# Editing a minibinder against an isochorismatase hydrolase

The target was an isochorismatase hydrolase from Alphaproteobacteria: MLTIDPKRSLLLVIDFQSRLMPAIHDGETAVRNARRLIEMAELVDIPCIFTEQNAKGLGPTVTDLPVEKGRLIHKQFFDACRESGFLDHVPADGHIVVVGCESHVCVQQTVLGLLAASRKVYIVRDALGSRRPEDKETAIRRMERHGAEIVTSEMVVFEWLQTAEHPRFRDAIALVK

The starting design was a minibinder of 69 residues: GIVVSDDEARRMRRLAEQYVEQAEEAGSPAEYREVAEDAAEALAERFPNYFKALGLSVDDPEAVLRRFQ

This is the structural model for those sequences.
């Protein structure tokens, strides 16, 4: 099955933090698309994990994102996979859908860690951010070279739905309009 | 008193309980206090009405965790 499997999916929301986001190029778009995916995940019962890097320094997750709807993991490693216990929350056969910042730091290192741990990883390019667009584009190419699949937020919504006959189809379509 | 919706109270409790869980894994009093400070900041910012209604303060972060233990 080459599409994202909603029964094995985990949405991983990396470091959308209040004191980081003002520096992120087009960060409002990334946050908006991340929120759409978080709401979609709730509609179709897909678990969410949020990470926060050094919350004392970078602040909590932006209030635009409903962090209480998922599991919150604090970390000091850029690669979340190196935090004790993190991988225990990530299914071994999981389809890990990744949004977050910065694309070339915590996102990239975590994605490479997940790939090394044999998870299938989908990076949502319109919900990723970096201070510099060049760092984001370079990080996406590197992650793809190592086996991450590049998707957009709308692709994720429709692959999670699978069918127009889904009971939540109208609610899901409202999120992307 | 401050009137707080059932939804805000429920959402705050869901997040607070995650901070309590993290604090239970703290390996030192300093780590416990750091979790408490993070919790107080996050809860006060996201749920200001319920935070205030419970008499909580960011100046006493460990009391914030104790409220939900």
């Amino acid at each position: 099955m080459l599409t994202i499997d909603p029964k094995r999916s985990l949405l991983l929301v990396i470091d959308f933090q209040s004191r980081l986001m003002p520096a992120i190029h087009d960060g409002e778009t990334a946050v908006r698309n991340a929120r759409r995916l978080i709401e979609m995940a709730e509609l179709v019962d897909i678990p969410c994990i949020f990470t926060e890097q050094n919350a004392k320094g970078l602040g909590p997750t932006v209030t635009d994102l409903p962090v209480e709807k998922g599991r919150l993991i604090h970390k000091q490693f850029f690669d979340a996979c190196r935090e004790s216990g993190f991988l225990d929350h990530v299914p071994a056969d999981g389809h890990i859908v990744v949004v977050g910042c910065e694309s070339h730091v915590c996102v990239q290192q975590t994605v490479l860690g997940l790939l090394a741990a044999s998870r299938k990883v989908y990076i949502v390019r319109d919900a990723l951010g970096s201070r510099r667009p060049e760092d984001k584009e370079t990080a996406i190419r590197r992650m793809e070279r190592h086996g991450a699949e590049i998707v957009t937020s709308e692709m994720v919504v429709f692959e999670w739905l699978q069918t127009a006959e889904h009971p939540r189809f109208r609610d899901a379509i409202a999120l992307v309009k | 008193g401050i009137v707080v919706s059932d939804d805000e109270a429920r959402r705050m409790r869901r997040l607070a309980e995650q901070y309590v869980e993290q604090a239970e894994e703290a390996g030192s009093p300093a780590e416990y206090r750091e979790v408490a400070e993070d919790a107080a900041e996050a809860l006060a910012e996201r749920f200001p009405n319920y935070f205030k209604a419970l008499g909580l303060s960011v100046d006493d972060p460990e009391a914030v965790l104790r409220r939900f233990q």

The site consisted mainly of the target's loops, short helical segments and strands from E52 to Q76, together with the loop carrying S18 and R19. In the starting model, helix 1 of the binder lay along target residues V67 to H74, while helix 2 faced the target's R19, K56 and the loop around T61 and T63.

All structures and binding outcomes here were computed, and none has been checked by experiment. Each trial applied an edit to the best design so far, called the parent, and was judged against it.

## Trial 1: E21P

E21P was predicted to diminish binding. Binder E21, in helix 1, had only grazed target R71, yet with proline there the complex could not be modelled reliably. Proline lacks the backbone NH needed for helical hydrogen bonding, so a disturbed helix was a likelier cause than the loss of so marginal a contact.

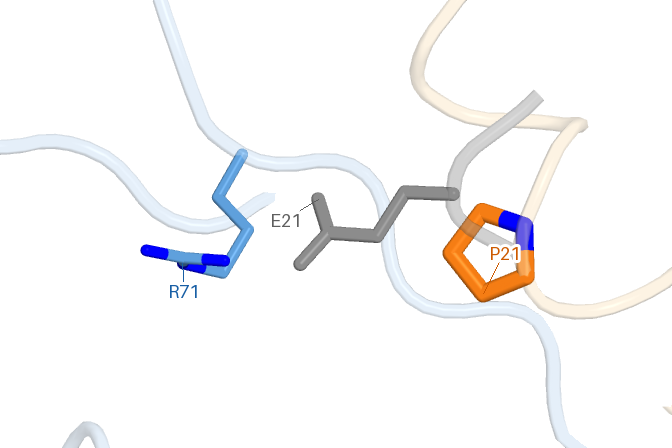
E21P is shown near target R71, with the old side chain in gray, the new one in orange and target residues in blue. In every panel, a dashed line is a polar contact in that particular model; the text follows the consensus of the predictions, so the two can differ.

## Trial 2: R46H

The R46H variant was predicted to bind more tightly and became the parent. Binder R46, in helix 2, had hydrogen-bonded to the backbone of target T61 and L65, rested against T63 and V67, and formed a salt bridge with E68. Histidine kept the T61 bond and the packing but gave up the links to L65 and E68.

Elsewhere, binder A42 met target P60 and binder R14 settled against target E68, while binder E45 left target T63. The compact ring may have let helix 2 sit better against the loop, which would explain how a residue with less reach could be preferred.

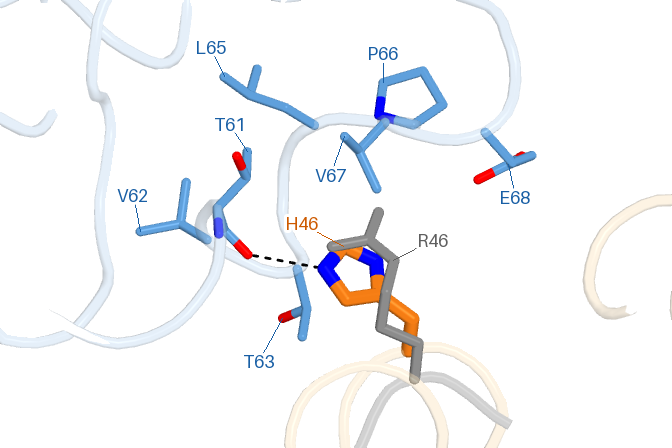
R46H is shown with target T61, V62, T63, L65, P66, V67 and E68.

## Trial 3: E41D

With E41D, the design was expected to be a weaker binder. Binder E41, in helix 2, had formed a salt bridge with target R19 and lain against target P60; the variant had no dependable placement on the target. Aspartate keeps the charge but is a methylene shorter, so it may have offered the proline ring less nonpolar surface.

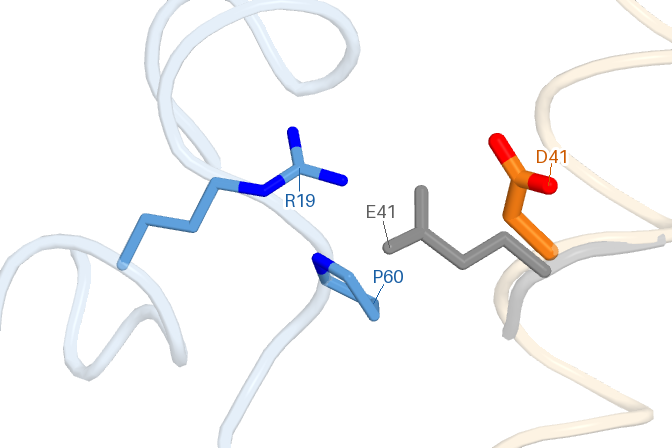
E41D is shown beside target R19 and P60.

## Trial 4: L15I

L15I was predicted to destabilize the complex greatly. Binder L15, in helix 1, had made a hydrophobic contact with target V67, and the isoleucine variant could not be docked with confidence. The side chains are the same size, but isoleucine branches next to the backbone, which probably suited both the helix and the available space less well.

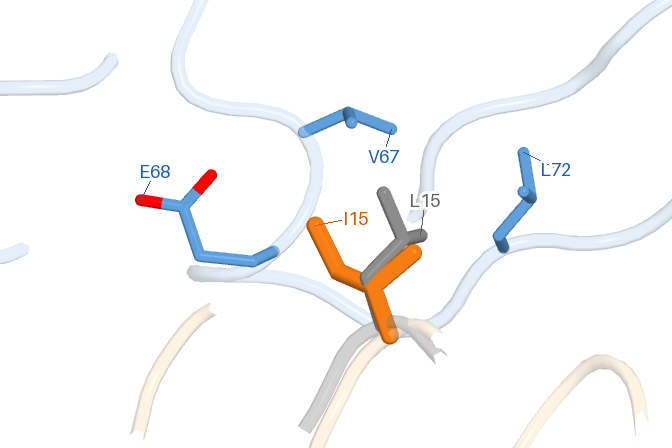
The L15I variant is laid onto the parent's pose, with target V67, E68 and L72.

## Trial 5: E41V

E41V left predicted binding about the same and was not adopted. Valine lost the salt bridge to target R19 but stayed against target P60, and binder L15 picked up contact with target E68. Set beside E41D, this suggested that nonpolar contact with the proline mattered more at position 41 than a negative charge.

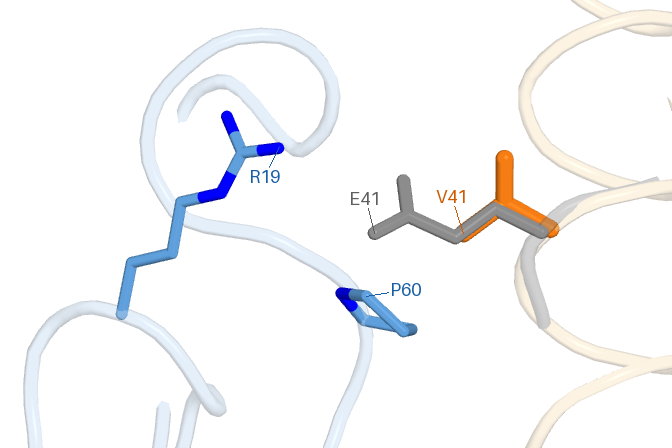
E41V is shown with target R19 and P60.

## Trial 6: Y19H

The Y19H variant was expected to be a much weaker binder. Binder Y19, in helix 1, had leaned on target L72, a strand residue; with histidine, no trustworthy arrangement of the complex emerged. A smaller, more polar ring plausibly covered the leucine less effectively.

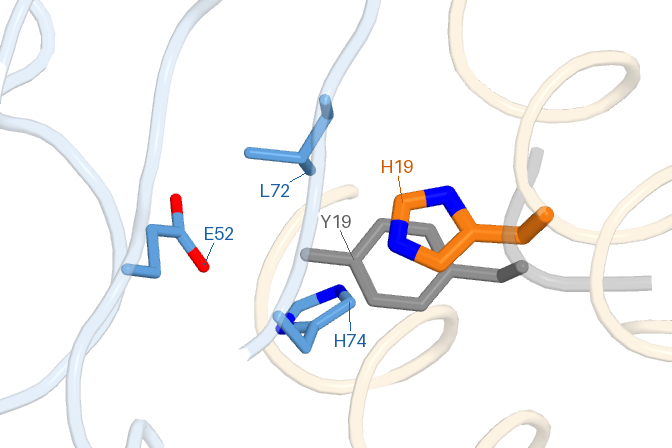
Y19H is shown among target E52, L72 and H74.

## Trial 7: R11K

After R11K, the design was predicted to bind more weakly. Binder R11, in helix 1, had both lain against target E68 and formed a salt bridge with it, and lysine retained only the packing. New contact between binder L15 and target E68, and a salt bridge from binder E21 to target R71, did not compensate. Arginine's broad guanidinium group probably reached the carboxylate in a way that lysine's amine could not.

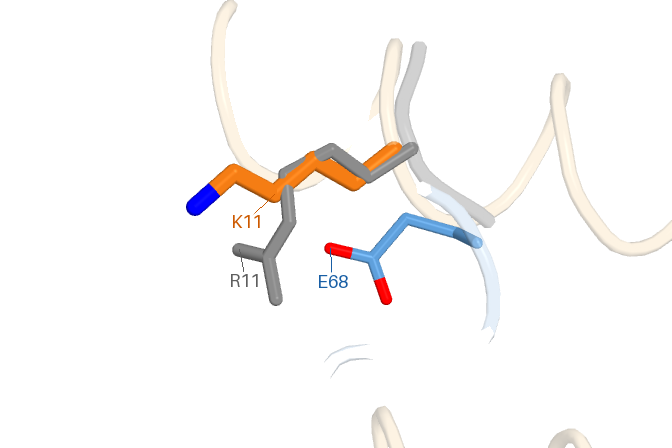
R11K is shown next to target E68.

## Trial 8: L15M

L15M was predicted to diminish binding sharply. Where binder L15 had sat against target V67, methionine left the binder's position unresolved. Methionine is hydrophobic and comfortable in helices, so the result pointed to shape: its longer, unbranched chain may not have filled the space as leucine did.

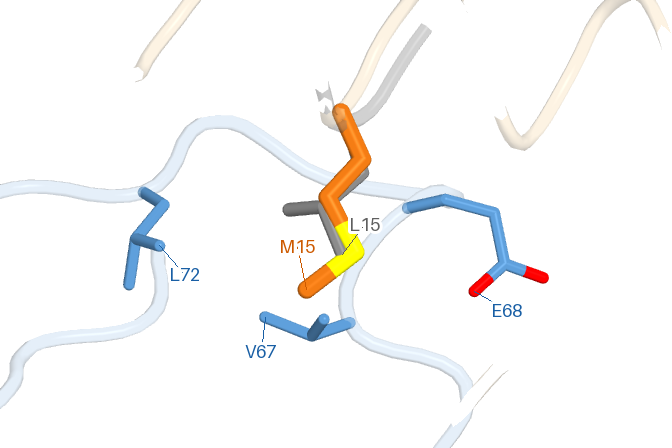
L15M is shown with target V67, E68 and L72.

## Trial 9: R14D

The R14D variant was predicted to bind far more weakly. Binder R14, in helix 1, had hydrogen-bonded to the backbone of target E68 and rested against that residue. The variant gave no reliable model of the complex. Aspartate was presumably too short to replace those contacts, and its negative charge may have been repelled by the glutamate.

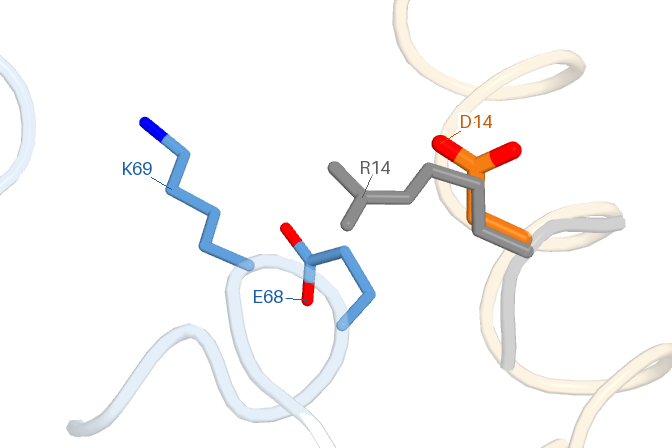
R14D is shown near target E68 and K69.

## Trial 10: A42S

A42S was predicted to stabilize the complex and was carried forward with R46H. In helix 2, serine lay against target P60 just as alanine had. Binder L15 gained packing with target E68, while binder R14 lost it. No hydrogen bond from the new hydroxyl to the target appeared, so the contacts did not clearly explain the gain.

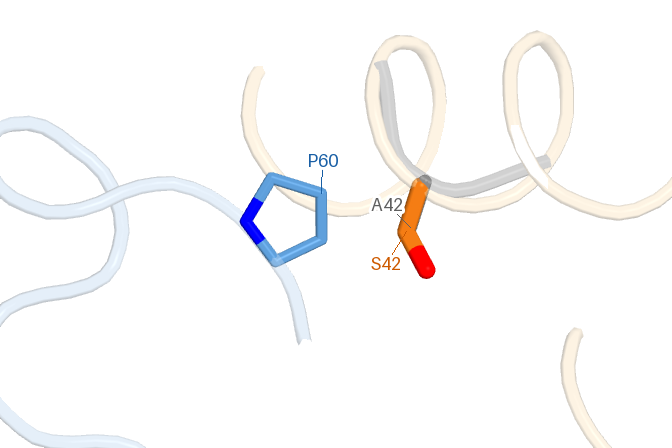
A42S is shown beside target P60.

## Trial 11: D38N

D38N was predicted to boost binding, making D38N/A42S/R46H the parent. Binder D38, in helix 2, had only brushed target A55, K56 and H74. Asparagine settled against A55 and hydrogen-bonded to the backbone of K56. An amide can donate a hydrogen bond to a backbone carbonyl, which a charged carboxylate cannot, and this probably let a side chain of nearly the same shape engage the target.

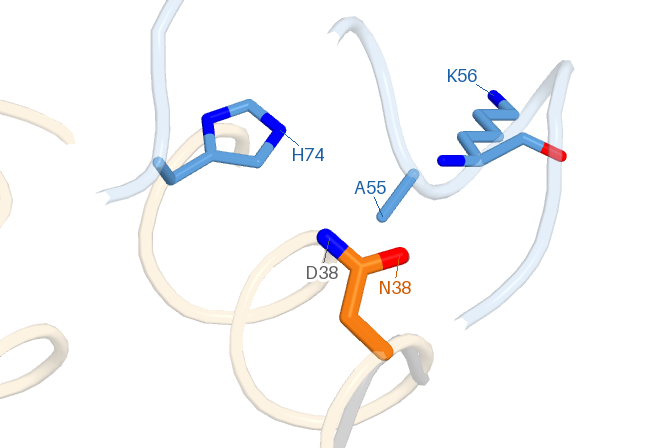
D38N is shown with target A55, K56 and H74.

## Trial 12: E45Q

E45Q made no appreciable difference to predicted binding, and the parent stayed. Binder E45, in helix 2, had been at the fringe of target S18, P60 and T63, whereas glutamine made firmer contact with P60. Trading an acid for an amide thus brought no evident benefit here, perhaps because no hydrogen bond to the target came with it.

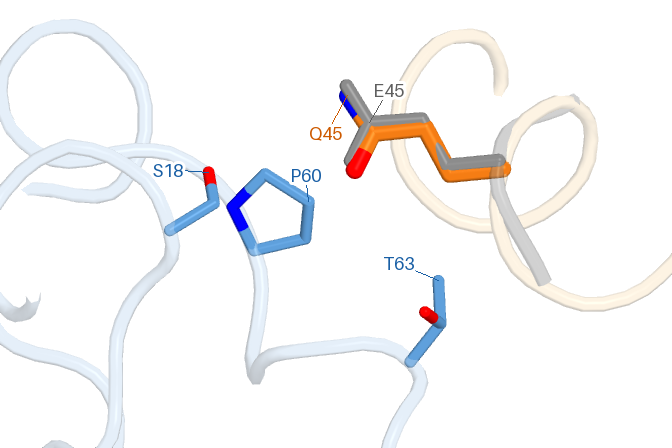
E45Q is shown near target S18, P60 and T63.

## Trial 13: E41D

Applied to the updated parent, E41D was again expected to give a weaker binder. This time the complex could be modelled: aspartate lost the salt bridge to target R19 and only skimmed target P60. Packing also disappeared between binder Q18 and target L72, binder E34 and target K56, and binder N38 and target A55, although binder R14 regained it with target E68.

Since valine had done without the salt bridge in an earlier parent, the poorer fit against the proline and the wider loosening were the likelier causes.

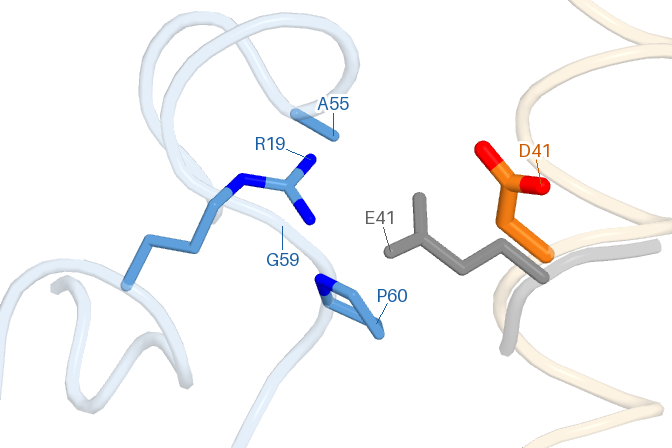
E41D is shown with target R19, A55, G59 and P60.

## Trial 14: S5T

The S5T variant was predicted to bind about as well as the parent and was not kept. Neither serine nor threonine at this binder loop position made lasting contact with the target. Binder R14 gained packing with target E68 and binder E34 lost it with target K56, to no evident net effect.

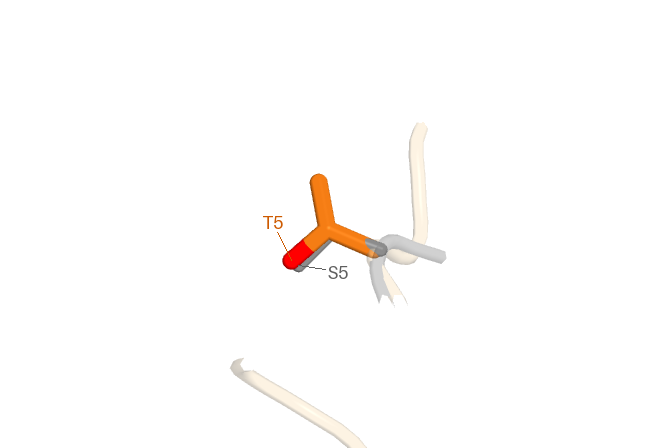
S5T is shown with no target residue close enough to draw.

## Trial 15: L15Y

L15Y was predicted to destabilize the complex severely. In this parent, binder L15 nestled against target V67 and E68; with tyrosine, the binder could not be placed convincingly. The large ring and its polar hydroxyl probably did not fit a space that had also disfavored isoleucine and methionine.

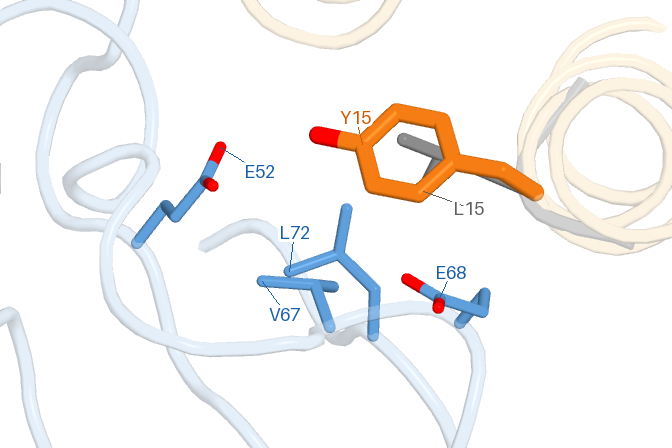
L15Y is shown among target E52, V67, E68 and L72.

## Trial 16: E62L

With E62L, predicted binding was essentially unchanged, and the edit was not retained. Binder position 62 lay in helix 4, where neither glutamate nor leucine had persistent contact with the target. That likely explained why so large a chemical change mattered so little.

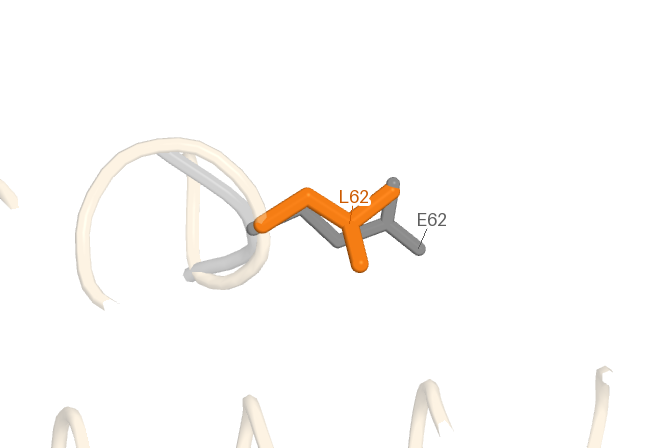
E62L is shown with no target residue within drawing range.

## The final design: D38N/A42S/R46H

The best design overall carried D38N/A42S/R46H: GIVVSDDEARRMRRLAEQYVEQAEEAGSPAEYREVAENAAESLAEHFPNYFKALGLSVDDPEAVLRRFQ

It was expected to be a far stronger binder than the starting design, and its interface was modelled with confidence. All the retained edits lay in helix 2.

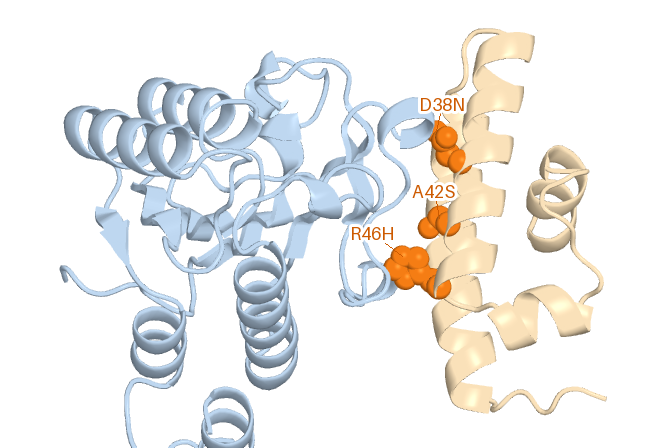
The final complex is shown with the target in pale blue, the binder in pale orange and the side chains that differ from the start as orange spheres.

## What this target wants from a binder

On helix 1, the predictions favor leucine at binder position 15 against target V67 and E68, and tyrosine at 19 against target L72. They also favor arginines at 11 and 14 near target E68, with binder R11 supplying the salt bridge. Binder Q18 hydrogen-bonded to the backbone of target G70 and L72, though no edit tested its importance.

On helix 2, they favor compact polar residues: asparagine at 38 and histidine at 46, bonding to the backbone of target K56 and T61 respectively, and serine at 42 beside target P60. Binder position 41 appears to need good contact with that proline, which either glutamate or valine provided.

The predictions argue against reshaping binder L15, and against histidine at 19, lysine at 11, aspartate at 14 or 41, and proline at 21. The edits at binder positions 5, 45 and 62, on the rim of the interface or away from it, offered no predicted gain.